Q: How does a nanobody grip a patch of helix, strand and loop where greasy side chains lie among charged ones? The target is a Pseudomonas type II toxin-antitoxin system toxin of the PemK/MazF family.

Target: MAKRFIPLPAPGDIVWCKFPETVGTPGPKRRPCLILGVFDDDHRVRVCYGTSRKTGPEEIFSGEFVMDPQDDGFEISGLGPRTKFDLNNTFDLPFTDRWFHPHRATTLPVPPPKMGTLHPSFMQAIRKALGRE

Starting nanobody: QVQLVESGGGLVQAGGSLRLSCVVSGSTFVHYILGWYRQAPGKQRELVAAISSTGDTFYVDSVKGRFTISKDNAKKTVYLQMNSLKPEDTADYFCNLLLGWFDGDEVWGQGTQVTVSS

The two are predicted to dock like this:
């Protein structure tokens, strides 16, 4: 039986996720994923895919936005490299050790998989990526 | 269902100040990144300021140093203190949950009008 991580994260948190490559199966790699929604009633979260690959300007498509080490606010993300998030590539997943991996969080009450959070300066890029500017 | 009620707008002379309030109901307020937006006639709605669940803030360059976003979690209220107002700040002002649309349809309040006369 998978164990729940407690507490639940918040929208905008960045977490270590075993993001699925196949529906219903935890992915083979841990990835930074952005929390888009939190569903308290059944201890689930909505996440979107993050990757440090294919992040050049010509490789950013509709629904994608980038967080770069040179951007103001990058440091609170917990990311190392330039990272792209795909807001159209999402899953609703139980917030458990089957689907998420602990990050080395040092301060309670921090969700164990949380590595950082989205700085609000990135919200303009997110709205642009979704055509909501 | 989320509801947003903005207030505090009005007519003010250039150089003056206003404090906007936005009461949010029907959500887990403390979890969201909150933003103030404005829309001038004939223009698109634009983000003006935002505050994260942990208190980190963002301001667009045109208001930086003049506007201050804050919140009161107990009252589920987000504020925008606007100082040194300019005629170009004239707009309808709206608050919203910045990632709230991932939970359903995006919902907006009626807004509150700010008019800055020269």
């Amino acid at each position: 039986m998978a164990k729940r991580f407690i507490p639940l994260p918040a929208p905008g948190d960045i977490v270590w996720c075993k993001f699925p490559e196949t529906v219903g199966t935890p992915g083979p790699k841990r990835r930074p994923c952005l929390i888009l929604g939190v569903f308290d009633d059944d201890h689930r979260v909505r996440v979107c895919y993050g990757t440090s690959r294919k992040t050049g300007p010509e490789e950013i498509f509709s629904g994608e936005f980038v967080m770069d080490p040179q951007d103001d606010g990058f440091e609170i993300s917990g990311l190392g490299p330039r990272t792209k998030f795909d807001l159209n590539n999402t899953f609703d997943l139980p917030f458990t050790d089957r689907w998420f991996h602990p990050h080395r969080a040092t301060t309670l009450p921090v969700p164990p998989p949380k590595m950082g959070t989205l700085h609000p300066s990135f919200m303009q890029a997110i709205r642009k990526a979704l055509g909501r500017e | 269902q989320v509801q947003l009620v903005e207030s505090g707008g009005g007519l003010v002379q250039a150089g003056g100040s206003l404090r906007l309030s936005c009461v949010v109901s029907g959500s887990t307020f403390v979890h969201y990144i909150l933003g103030w937006y404005r829309q001038a006639p004939g223009k698109q709605r634009e983000l003006v300021a935002a505050i994260s669940s942990t208190g980190d803030t963002f301001y667009v360059d045109s208001v930086k140093g003049r506007f201050t976003i804050s919140k009161d979690n107990a009252k589920k209220t987000v504020y925008l203190q606007m100082n040194s107002l300019k005629p170009e700040d004239t707009a309808d002002y709206f608050c919203n949950l910045l990632l709230g649309w991932f939970d359903g349809d995006e919902v907006w309040g009626q807004g509150t009008q700010v008019t800055v006369s020269s």

A: It must cover nonpolar surface without stranding charges away from water. All structures and binding effects here are computed, not measured. Numbering runs sequentially along each chain, not by an antibody scheme.

Initially, the binder's CDR2 lies over target P120 and S121. In CDR3, binder W101 and F102 reach target L130, and binder E106 forms a salt bridge with target R127.

Q: With that as the baseline, what do T57W and F58K in CDR2, plus E106H in CDR3, do?

A: Predicted affinity falls sharply, and the mutant cannot be placed reliably. It gives up the ring covering target P120 and S121 and the acid paired with target R127. Either loss could matter, as could the added bulk at 57.

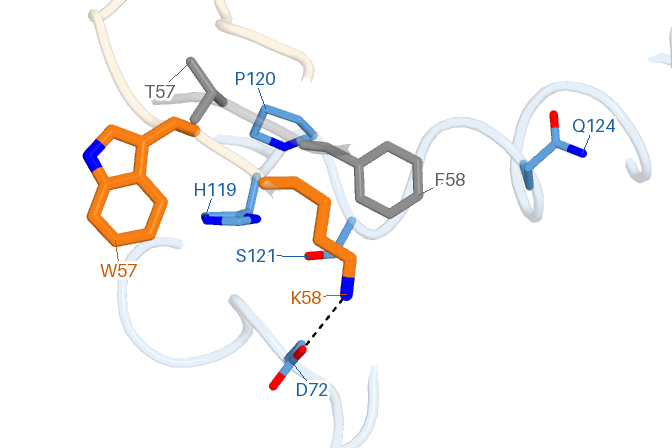
Binder F58K and T57W near target H119, P120 and S121, with old side chains gray, new ones orange and target residues blue. Dashes in these pictures mark polar contacts in a single prediction; the description keeps to bonds found in a majority of the models.

Q: What about T28V and Y32W in CDR1, with T57R and L99D?

A: Predicted affinity falls. Binder W32 adds target A10 to its P11 contact, while V28 and R57 touch little or nothing. L99 rests against target P11 and M123, but D99 only grazes P11 and L36. A carboxylate probably suits these nonpolar neighbors poorly.

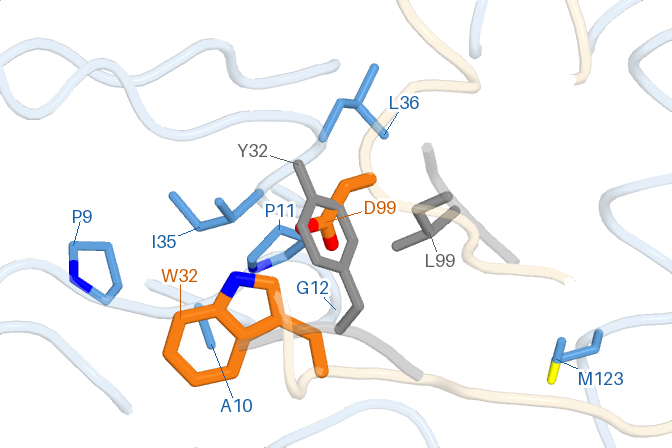
Binder L99D and Y32W beside target A10, P11, L36 and M123.

Q: And S52L, F58L and L98A?

A: There is a steep fall in predicted affinity, with no dependable binding pose. In the baseline, binder S52 and F58 meet target P120, and L98 meets target M123. Leucine may crowd position 52, while alanine offers the methionine less surface.

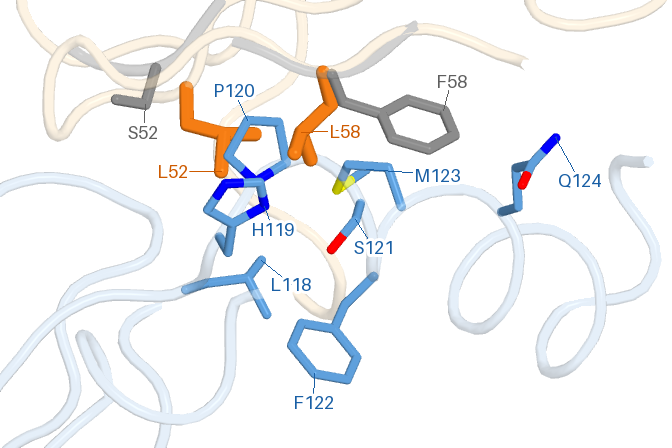
Binder F58L and S52L, laid onto the baseline pose, near target P120 and S121.

Q: How does H31Q with S52I, T57G and L98T fare?

A: Predicted affinity falls. Binder Q31, I52 and G57 make no lasting contact, and the shorter, more polar T98 only brushes target M123 and R127. The nanobody shifts, bringing W101 to target G12, L118 and P120, but loses the contacts of binder I33, Y37 and L47 with the target helix.

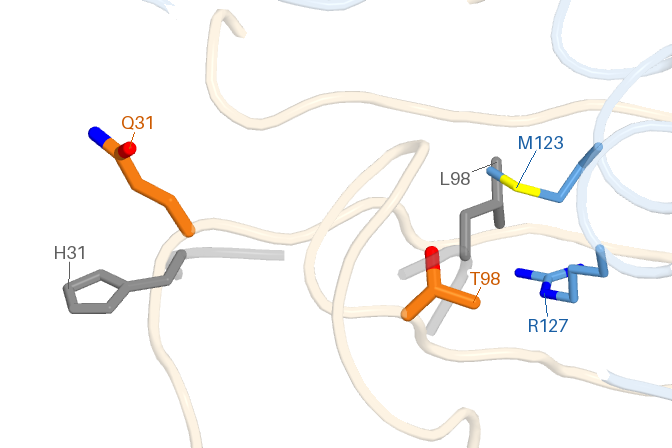
Binder L98T and H31Q, with the old binder laid onto the new pose and target M123 and R127 drawn.

Q: Suppose the substitutions are A50V, F58P and F102I?

A: Predicted affinity falls a long way, and no trustworthy complex emerges. The rings removed are those meeting target P120 and S121 from position 58, and L36 and L130 from 102. Proline also constrains the backbone, and valine enlarges a residue close to target P120, so the cause is unresolved.

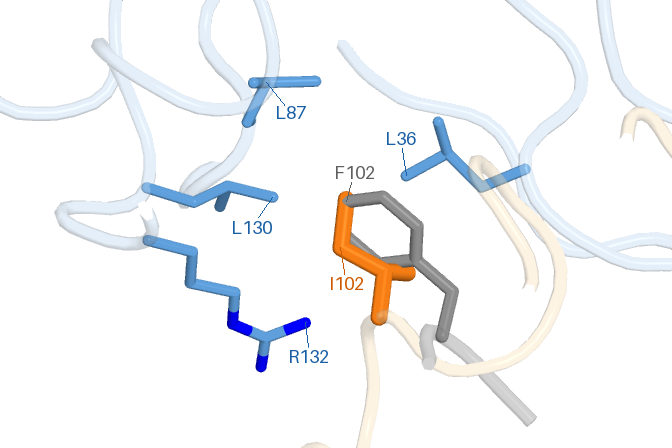
Binder F102I near target L36, L87 and L130.

Q: What happens with S52T, D56R and L99F?

A: The mutant falls below the baseline in predicted affinity. Binder T52 keeps target P120, and R56 leans on target I76. F99 exchanges target M123 for L34, L36 and I126 while retaining P11. These reasonable-looking contacts do not explain the fall.

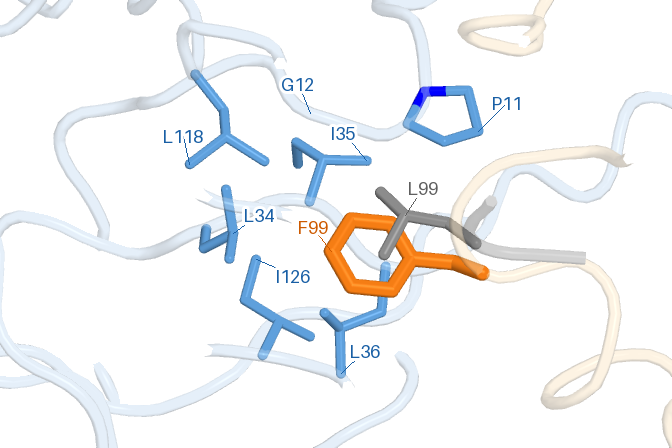
Binder L99F among target P11, L34, L36 and I126.

Q: And I33S, S53D, D56P and L98V?

A: Predicted affinity falls. Binder I33 sits against target M123, whereas S33 merely skims it, and the shorter V98 still reaches it. D53 gains target A10, and P56 stays peripheral. Thinner nonpolar cover over the methionine is a plausible cost.

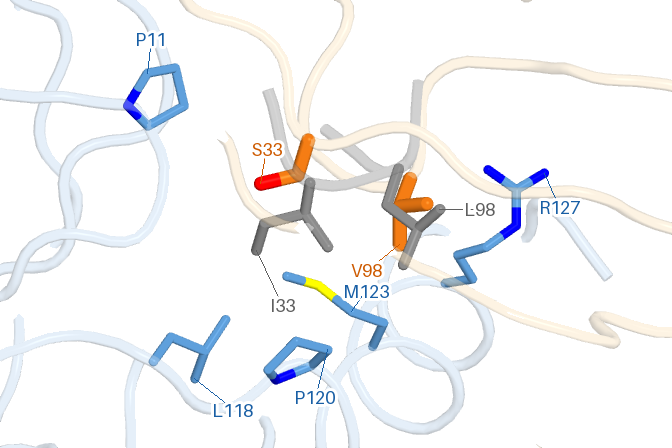
Binder I33S and L98V around target P11 and M123.

Q: What do I33V, F58Y and E106Q give?

A: They give a fall in predicted affinity. Binder V33 keeps target M123, and Y58 keeps P120 and S121. Neutral Q106, however, offers target R127 a hydrogen bond in place of a salt bridge. That lost charge pairing is a likely contributor, though it is not isolated.

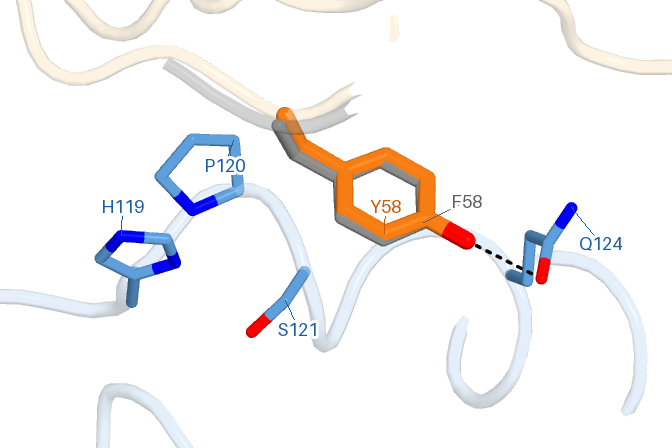
Binder F58Y beside target P120 and S121.

Q: How about S53R, F58L and F102W?

A: Predicted affinity falls here. Binder R53 pairs with target D13 but approaches the like charge of target K114. W102 spreads onto target R46, L87 and T90 while losing the backbone hydrogen bond to R46. L58 retains target P120 and S121, so that leucine does not by itself prevent a stable modelled pose.

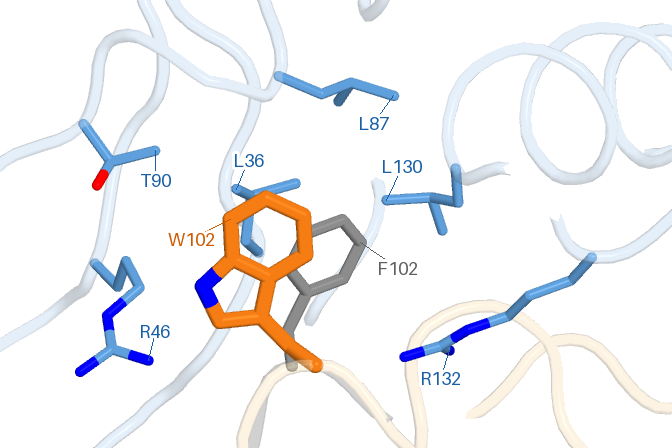
Binder F102W among target L36, R46, L87, T90 and L130.

Q: What comes of D56A and T57I in CDR2, with D105E in CDR3?

A: Predicted affinity rises, and this mutant becomes the baseline. Binder D56 only grazes the target, whereas A56 settles against target P120. I57 remains marginal, E105 makes no persistent contact, and H31 gains target A10. Replacing a charge with a methyl group beside the proline ring may be what helps.

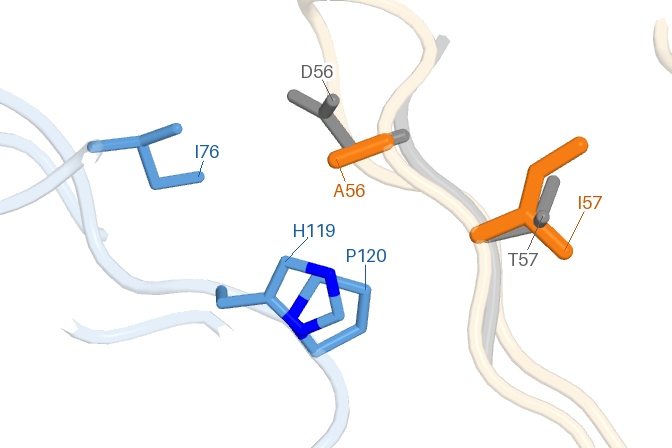
Binder D56A and T57I near target I76, H119 and P120.

Q: From there, what about Y32I, A50L, S52A and F102I?

A: A large fall in predicted affinity follows. Binder I32 keeps target P11 and L50 reaches P120 and M123, but A52 draws back from P120. I102 loses target L130 and the backbone bond to R46, and the pose moves. Isoleucine may fill the phenylalanine's space poorly, or L50 may displace the binder.

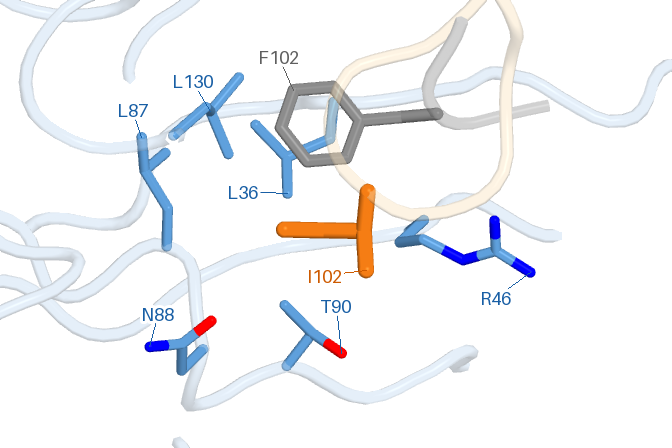
Binder F102I near target L36, L87, T90 and L130.

Q: And Y32F, I33V, A56D and D103S?

A: Predicted affinity falls heavily. In a shifted pose, binder F32 leaves target P11, V33 loses L118 and M123, and S103 makes a backbone hydrogen bond to target R132. The restored D56 abandons target P120 and pairs with K114, but lies near the acidic target D13. Lost nonpolar contact and repulsion may outweigh the new bonds.

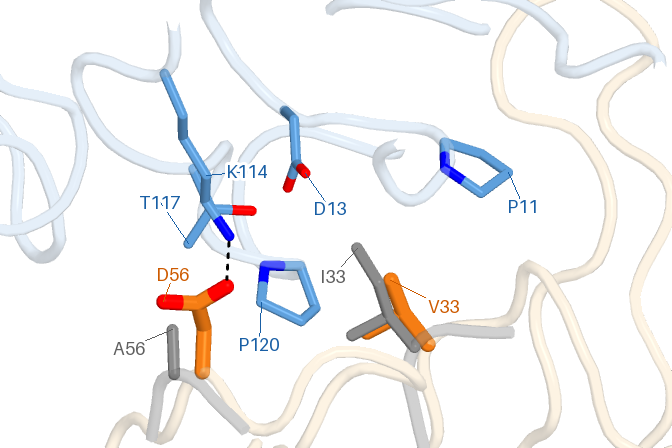
Binder A56D and I33V, with the old binder laid onto the new pose, near target D13, K114, T117 and P120.

Q: What is the effect of A50V, F102L and E106Q?

A: Predicted affinity falls far, leaving the binding arrangement uncertain. The mutant removes the ring contacting target L36 and L130, along with the acid that in this baseline bridges target R127 and R132. Both are plausible costs, but V50 could also be responsible.

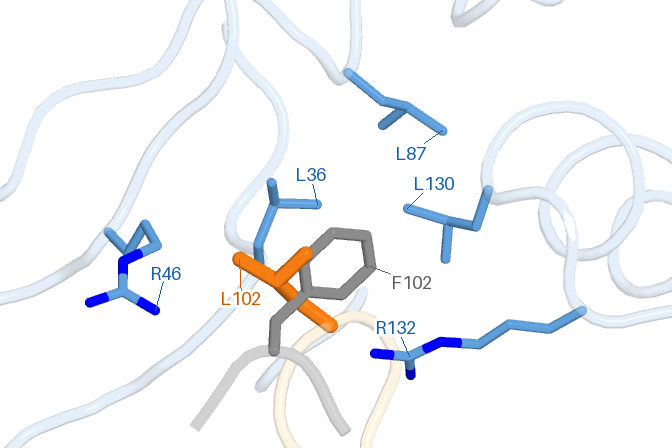
Binder F102L near target L36, L87 and L130.

Q: How do S52D, F58H and D103S turn out?

A: Predicted affinity rises, and all three substitutions enter the baseline. Binder D52 and H58 preserve the contacts with target P120, H58 also keeps S121, and S103 lightly touches target R132.

The nanobody repositions. Binder I57 gains a backbone hydrogen bond to target H119, and W101 reaches target G12 and L118, while Y32 and L99 release target P11 and Y37 leaves R127. The new seating may help, but W101 moves similarly in mutants that fare worse, so that move is not sufficient.

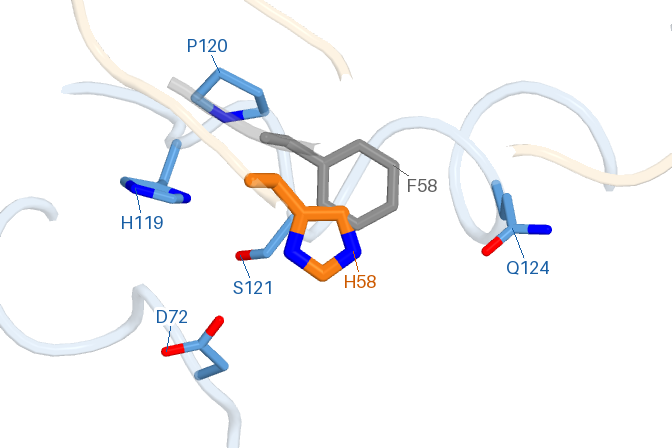
Binder F58H beside target H119, P120 and S121.

Q: What about H31N, I33V, A56L and E106D?

A: Again predicted affinity rises, and these substitutions are kept. Binder L56 extends the nonpolar cover from target P120 to H119, and V33 touches both P120 and M123. D106 preserves the salt bridge to target R127 and lies against R132, while N31 largely withdraws from target A10 and P11.

Binder Y37 and N96 also gain target M123, and A50 gains P120. This suggests a closer fit around the helix, though no single substitution can take the credit.

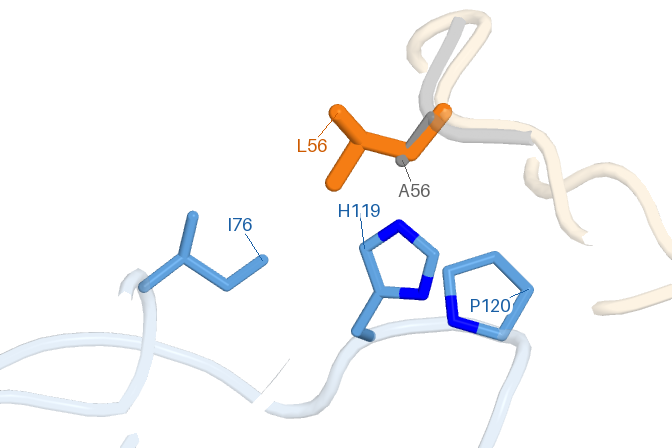
Binder A56L near target I76, H119 and P120.

Q: Which design is best overall?

A: That last mutant, whose predicted affinity is far above the start and whose modelled interface is confident. It carries H31N, I33V, S52D, D56L, T57I, F58H, D103S, D105E and E106D.

Final nanobody: QVQLVESGGGLVQAGGSLRLSCVVSGSTFVNYVLGWYRQAPGKQRELVAAIDSTGLIHYVDSVKGRFTISKDNAKKTVYLQMNSLKPEDTADYFCNLLLGWFSGEDVWGQGTQVTVSS

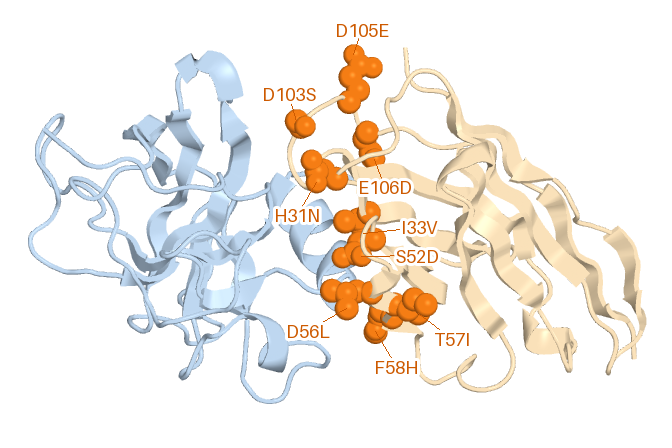
The whole final complex, with the target pale blue, the binder pale orange and side chains that differ from the start as orange spheres.

Q: So what does this target want from a binder?

A: The predictions favor close cover of target P120 and M123. That means an aliphatic residue at binder 33, alanine at 50, a compact serine or aspartate at 52, alanine or leucine at 56, histidine or phenylalanine at 58, and leucine at 98. Binder W101 spans the nonpolar surface from target G12 to I126, and F102 covers target L34, L36, L87 and I126. An acid at binder 106 pairs with target R127, while framework Y37 and the backbones of I57 and G104 add hydrogen bonds.

The predictions disfavor neutralizing 106, replacing F102, shortening L98, enlarging A50, or putting bulky aliphatic groups at 52. Because substitutions always come in groups, these are patterns rather than isolated effects. Extra contacts or a new salt bridge do not guarantee higher predicted affinity, particularly near target D13 and K114, where either charge can meet its like.